# Designing a minibinder for coiled-coil domain-containing protein 103

The target is coiled-coil domain-containing protein 103 from *Tetraselmis* sp. GSL018.

Target sequence: MVPAWEFAADGRKRAPTQFSGGESALCSSAPREKPSSAGDFEREWRRNCKSANEKYGYLRLCGPELLKALFKVEVSAGVLSGILQAVDEAWLTFAAAADEGAGGSALEEADFVARALESIAASGRFSLTVRLVGADGKRAAGRILGNLEAAVAAAEAQRGGGLEDEQGAAPPPRSGASLTAENLSSLRKLYNV

Starting binder: MSIARRIRTARLAIRFRRNLYDRLREASDGSAAGLRRLARVKRRLDRQNMRAIRRVRRAIRAQ

Predicted starting complex, target first:
Amino acid sequence: MVPAWEFAADGRKRAPTQFSGGESALCSSAPREKPSSAGDFEREWRRNCKSANEKYGYLRLCGPELLKALFKVEVSAGVLSGILQAVDEAWLTFAAAADEGAGGSALEEADFVARALESIAASGRFSLTVRLVGADGKRAAGRILGNLEAAVAAAEAQRGGGLEDEQGAAPPPRSGASLTAENLSSLRKLYNV
Amino acid sequence: MSIARRIRTARLAIRFRRNLYDRLREASDGSAAGLRRLARVKRRLDRQNMRAIRRVRRAIRAQ
């Protein structure tokens, strides 16, 4: 049975901006560029990334390798606290959006988060800086890592121990993946949570 | 693997899938197509949760 509401008379109603053909990059201001330095990152972060989603998107644009290079010498406590809070607020929304179209994509988002935390923790003097992120930064780190552990558990449950193994192997982690129980335990120690 | 670890793993996996579903629900536009997609995802996640539960039950019976 196909109820009339399934294709309301306006089934083709569009509400795009009139100047766009649907492509998001063409409808927005100039695309955000990867930073050349920690100073460029911090300037863009502070001035132009207003929401947690924008901040998290900027971290995604940078990627874990660039983040490691940018903060090789150090990361300030303020920037670190802001990163932790933005990731905590936004990453599950991005993971959920990725997962709705294809199974397993949420786990790739979790892997990115783990790799980003690992890259930032490799910064100089990190053991000192992480102690200065304040209660909000510490809470965010604990919540991120708890949710990453849940993601690992979901991946393990999907692979199964018995009958699910007979139905096929779970997708392997991506090359260089950090989403393992051992790595998350190490990250908890590094982030003092 | 111990039974306690299997139970903890199942509980964490169920929590993660619930969190993902809640975020998809919040992002939904309420359209008929969006609602059908949410229903499909929920059925998939529920099946995964039930498989995790059955695996724990089987391990308990095997002790």

Every structure and change in binding described here is a prediction, not a measurement.

## N19→L and A27→L

What do two new leucines, N19→L and A27→L, do for the binder's first helix? They make a better predicted binder, which becomes the parent sequence. N19 only grazes target L92 and N147, whereas L19 rests against both. A27 has no lasting contact, but L27 reaches target L26 and T93. Added nonpolar packing probably helps, though neither mutation can be credited alone.

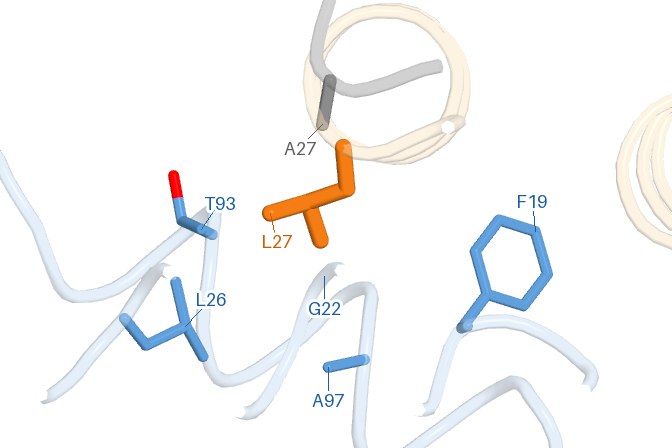
A27→L near target L26 and T93, with the old side chain gray, the new one orange and target residues blue. Each close-up shows one of several predicted models, with close polar atoms joined by dashes; the text counts only contacts that most of the models share.

## F16→H and L20→A

How does the binder respond to F16→H and L20→A? It is predicted to bind far more weakly, with no reliable placement on the target. In the parent sequence, F16 nestles among target W91, L92, A106, A150, A151 and A154, while L20 covers target A95, A96 and A106. A polar histidine and a short alanine plausibly fill this hydrophobic surface poorly.

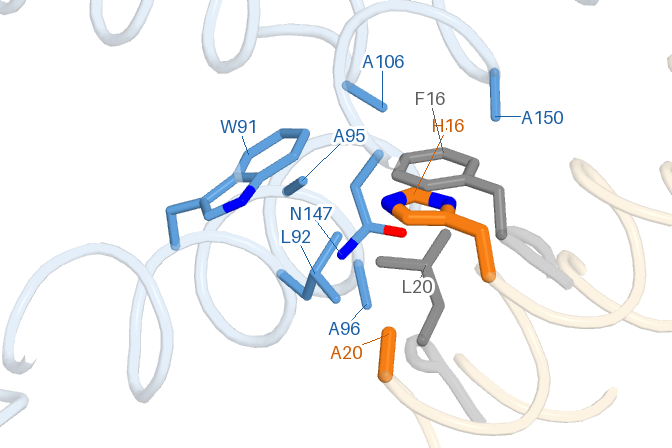
F16→H and L20→A beside target W91, L92, A95 and A106.

## R23→V and V41→I

What follows from one mutation in each helix, R23→V and V41→I? The variant badly underperforms in silico, and its position is uncertain. Binder R23 ordinarily lies against target L92 and T93, and binder V41 against target E100. Valine lacks arginine's reach and isoleucine adds bulk, so either could be responsible.

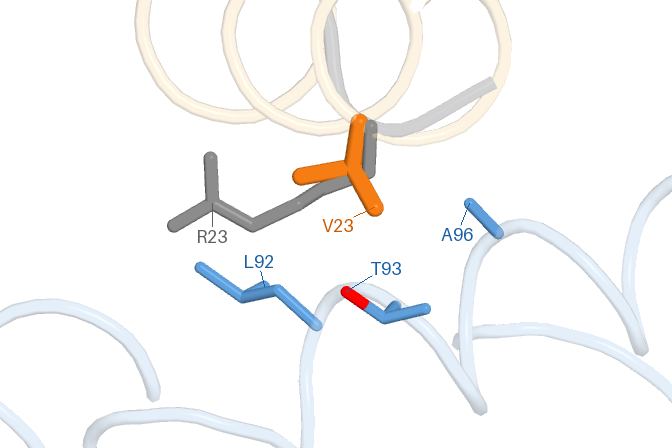
R23→V laid onto the parent's pose, near target L92, T93 and A96.

## R15→K and F16→Y

How do the neighbouring mutations R15→K and F16→Y fare? The result is a much poorer predicted binder that cannot be placed with confidence. Lysine keeps the charge of R15 but may not reproduce its hydrogen bond to target N147. Tyrosine adds a hydroxyl to the ring beside target W91 and A106. This variant cannot separate the two effects.

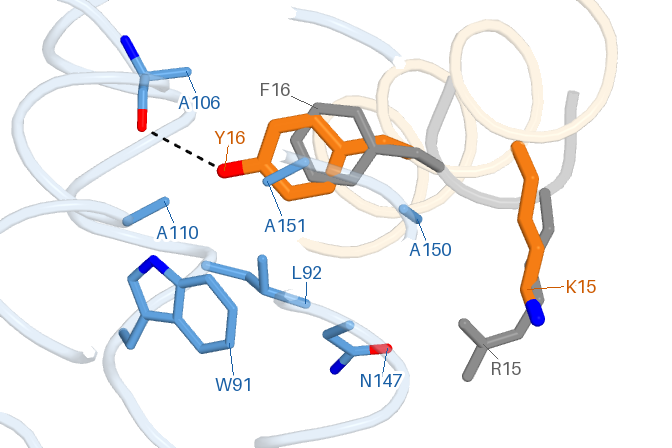
R15→K and F16→Y with target W91, A106 and N147.

## L12→N and R55→L

What happens with L12→N and R55→L? The variant is predicted to bind more weakly, and it shifts on the target. L12 touches target A150 and A153, but the polar N12 keeps only A153. Leucine's side chain cannot replace the hydrogen bond from R55 to the backbone of target A157. Either loss could matter.

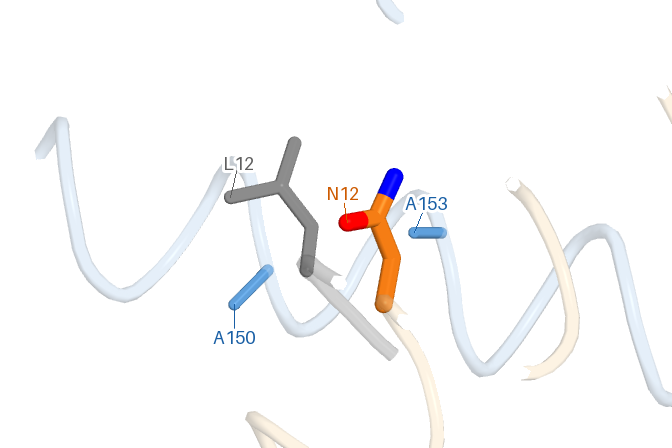
L12→N next to target A150 and A153.

## L19→R and R37→K

Where do L19→R and R37→K leave the design? It underperforms in silico by a wide margin, with no dependable bound arrangement. Arginine brings a charge to where L19 meets target L92 and N147. Lysine may lack the reach of R37, which touches target F19 and forms a salt bridge with target E100.

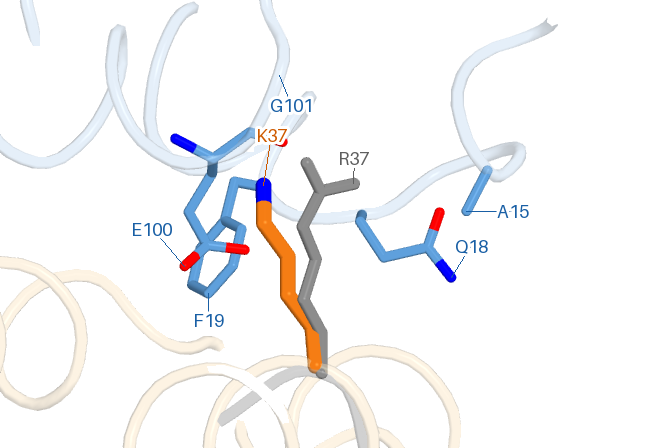
R37→K overlaid on the parent's pose, near target F19 and E100.

## L24→F and S28→T

What is the effect of two larger side chains, L24→F and S28→T? This variant is predicted to bind more tightly and becomes the parent sequence. The pose shifts, yet F24 meets target A96 and E100 just as leucine does. Binder position 28, in the loop, holds no steady contact with either side chain. The contacts do not explain the gain.

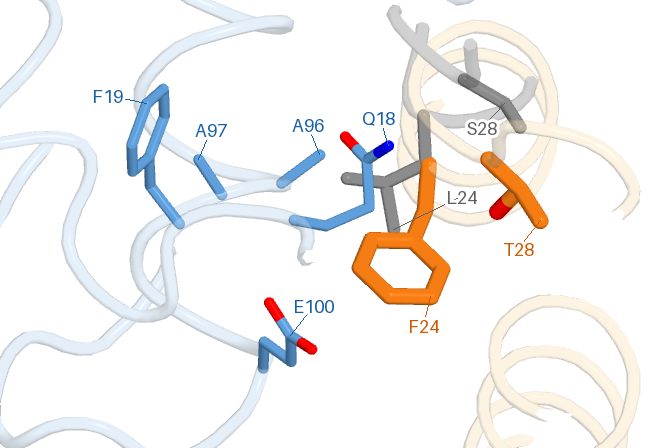
L24→F and S28→T with target F19, A96 and E100.

## F24→L and L45→H

What if the reversal F24→L comes with L45→H? The pair outperforms the parent sequence in silico and is carried forward. L45 only brushes target D99, whereas H45 hydrogen-bonds to it, plausibly a better match for a carboxylate. L24 keeps target E100 but loses A96.

The binder also moves. Its L20 gains target D99 and its R23 gains target A96, while its L19 leaves target L92. Binder R23 no longer sits near the like charge of target R143, so the benefit may have several sources.

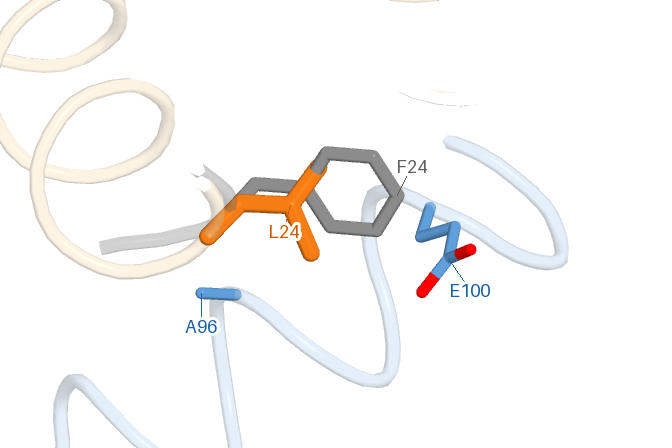
F24→L beside target A96 and E100.

## R17→N and A32→P

Do R17→N and A32→P change the prediction? They yield a better predicted binder, the new parent sequence. R17 barely reaches target A157, and N17, A32 and P32 make no lasting target contact. An effect on the binder's own shape is possible, but the contacts offer no explanation.

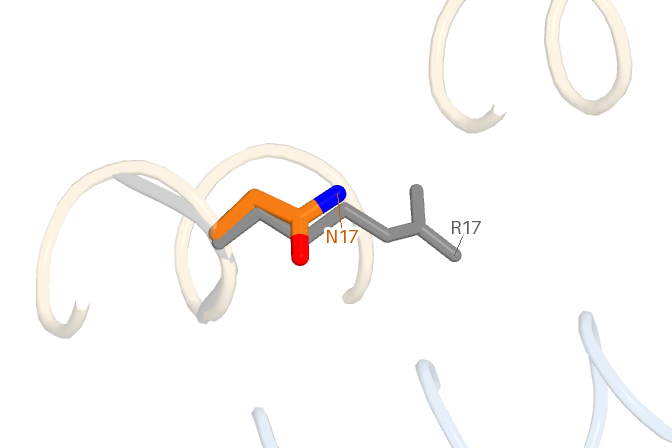
R17→N, with the old binder laid onto the new pose and no target residue close enough to draw.

## L24→N and R40→Q

What comes of two amide side chains, L24→N and R40→Q? Predicted binding is about the same, and the parent sequence stays. N24 touches target A96 instead of E100, and Q40 gives up the glancing contact of R40 with target E100. Both positions appear to have some latitude.

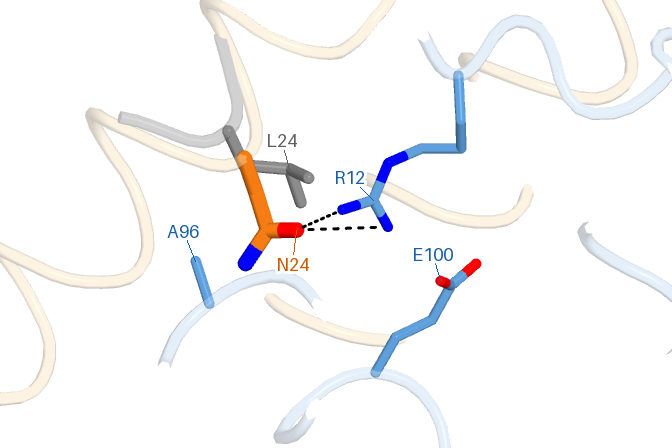
L24→N near target R12, A96 and E100.

## L19→V and R23→Y

How does a variant with L19→V and R23→Y compare? It is predicted to bind much more weakly. V19 meets target L92 instead of N147, and binder L12 loses target A150. Y23 still lies against target L92 and T93, but lacks arginine's hydrogen bonds to target T93 and the E89 backbone. Packing alone may be insufficient there, though V19 could share the blame.

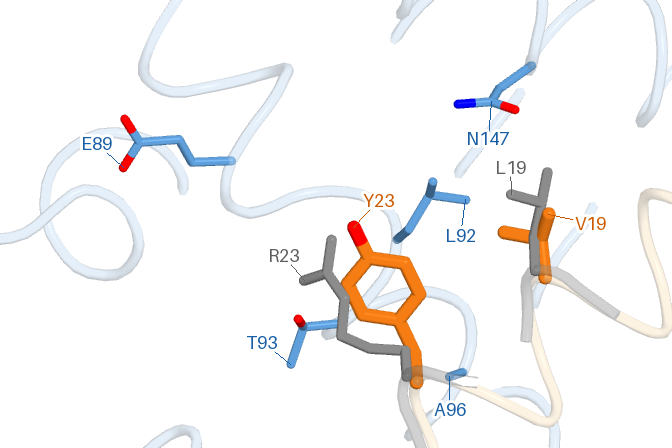
L19→V and R23→Y among target E89, L92, T93 and N147.

## L12→M and R23→L

What results from L12→M with R23→L? A far poorer predicted binder emerges, with its placement unresolved. Methionine stays nonpolar where L12 meets target A150 and A153. Leucine is the sharper chemical change, since it cannot make the side-chain hydrogen bonds of R23 to target E89 and T93.

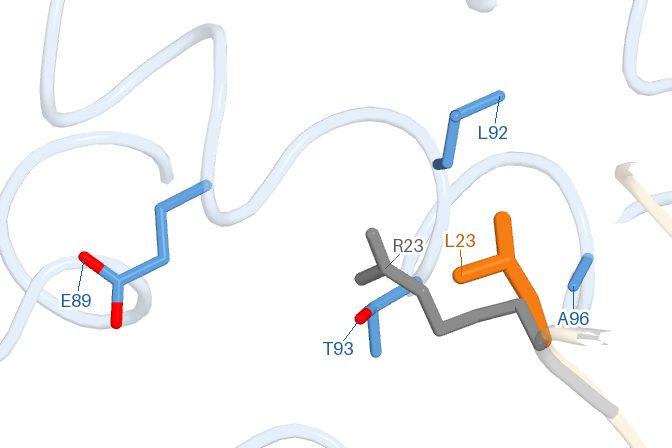
R23→L laid onto the parent's pose, beside target E89, L92 and T93.

## R5→Q and R23→L

And if R23→L is paired with R5→Q? This variant also greatly underperforms in silico and has no trustworthy pose. Binder R5 has no steady target contact in the parent sequence, so suspicion falls on losing the hold of R23 on target E89, L92 and T93. Every replacement of R23 fares badly, although each comes with a second mutation.

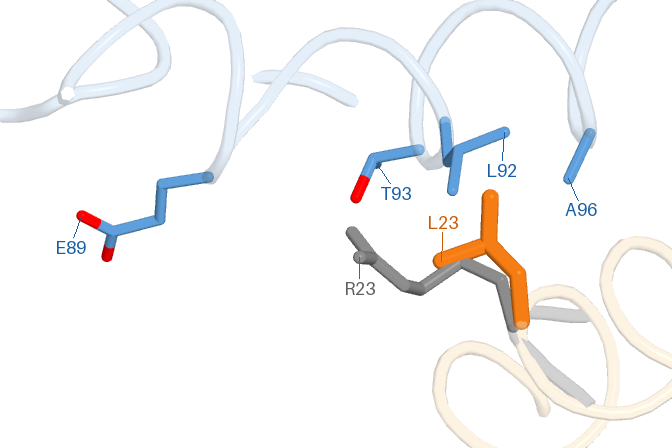
R23→L superimposed on the parent's pose, with target E89, T93 and A96.

## F16→Y and L27→A

How does F16→Y behave alongside L27→A? The variant is predicted to bind about as tightly as the parent sequence, which is retained. Y16 keeps the ring's contacts and adds a hydrogen bond to the backbone of target A106. A27 loses leucine's packing against target T93 and a backbone hydrogen bond with target K13. Binder R55 also loses its bond to target A157.

Gains and losses may cancel. Tyrosine can fit here, which suggests that R15→K hurt the earlier F16→Y variant, though that had a different parent sequence.

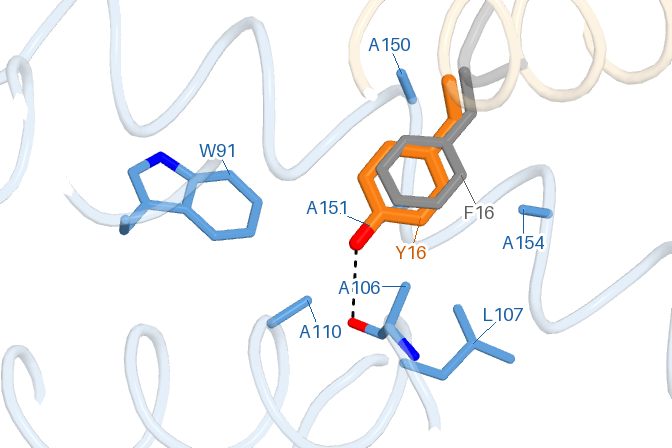
F16→Y surrounded by target W91, A106, A150, A151 and A154.

## H45→G and R55→I

What do H45→G and R55→I do in the second helix? They give a much poorer predicted binder and are not kept. G45 loses the hydrogen bond to target D99, and I55 only skims target A157 and G162, without arginine's bond to the A157 backbone. Those losses probably contribute, and glycine may also loosen the helix.

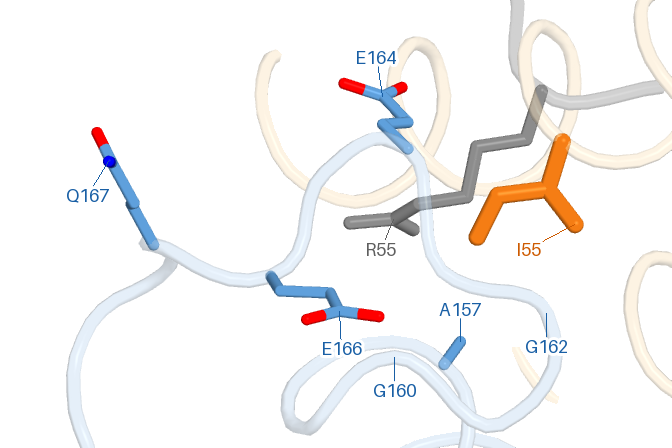
R55→I near target A157, G160 and G162.

## The best design

The best design carries R17→N, N19→L, A27→L, S28→T, A32→P and L45→H. It is a far better predicted binder than the starting sequence, and its interface is modelled with confidence.

Final binder: MSIARRIRTARLAIRFNRLLYDRLRELTDGSPAGLRRLARVKRRHDRQNMRAIRRVRRAIRAQ

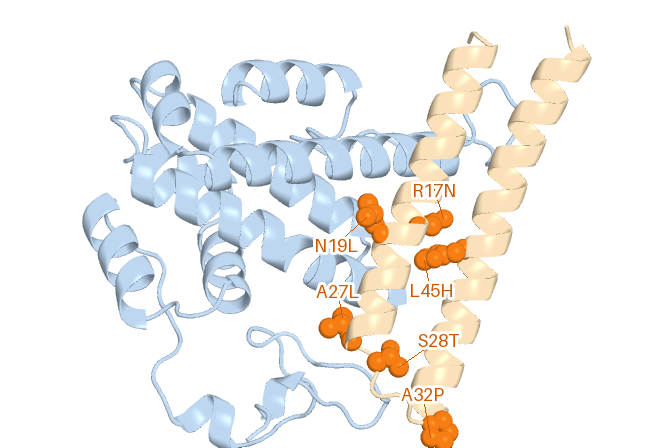
The whole final complex, with the target pale blue, the binder pale orange and side chains that differ from the start as orange spheres.

## What this target wants

The predictions favor a nonpolar face on the binder's first helix. An aromatic ring at position 16, flanked by L12 and L20, covers target W91 and the nearby alanines. Leucines at binder positions 19 and 27, introduced together, extend that face.

Around it, they favor hydrogen-bond donors. The strongest case is binder R23, which reaches target E89 and T93. Binder R15 pairs with target N147, binder R44 and H45 with target D99, and binder R55 with the backbone of target A157. Binder positions 24 and 40 seem more permissive.

Because the mutations come in pairs, rules for single positions remain inferences. Still, the predictions argue against replacing R23, making the binder's hydrophobic core smaller and more polar, or removing the hydrogen bonds of H45 and R55. Even lysine in place of binder R15 or R37 deserves caution.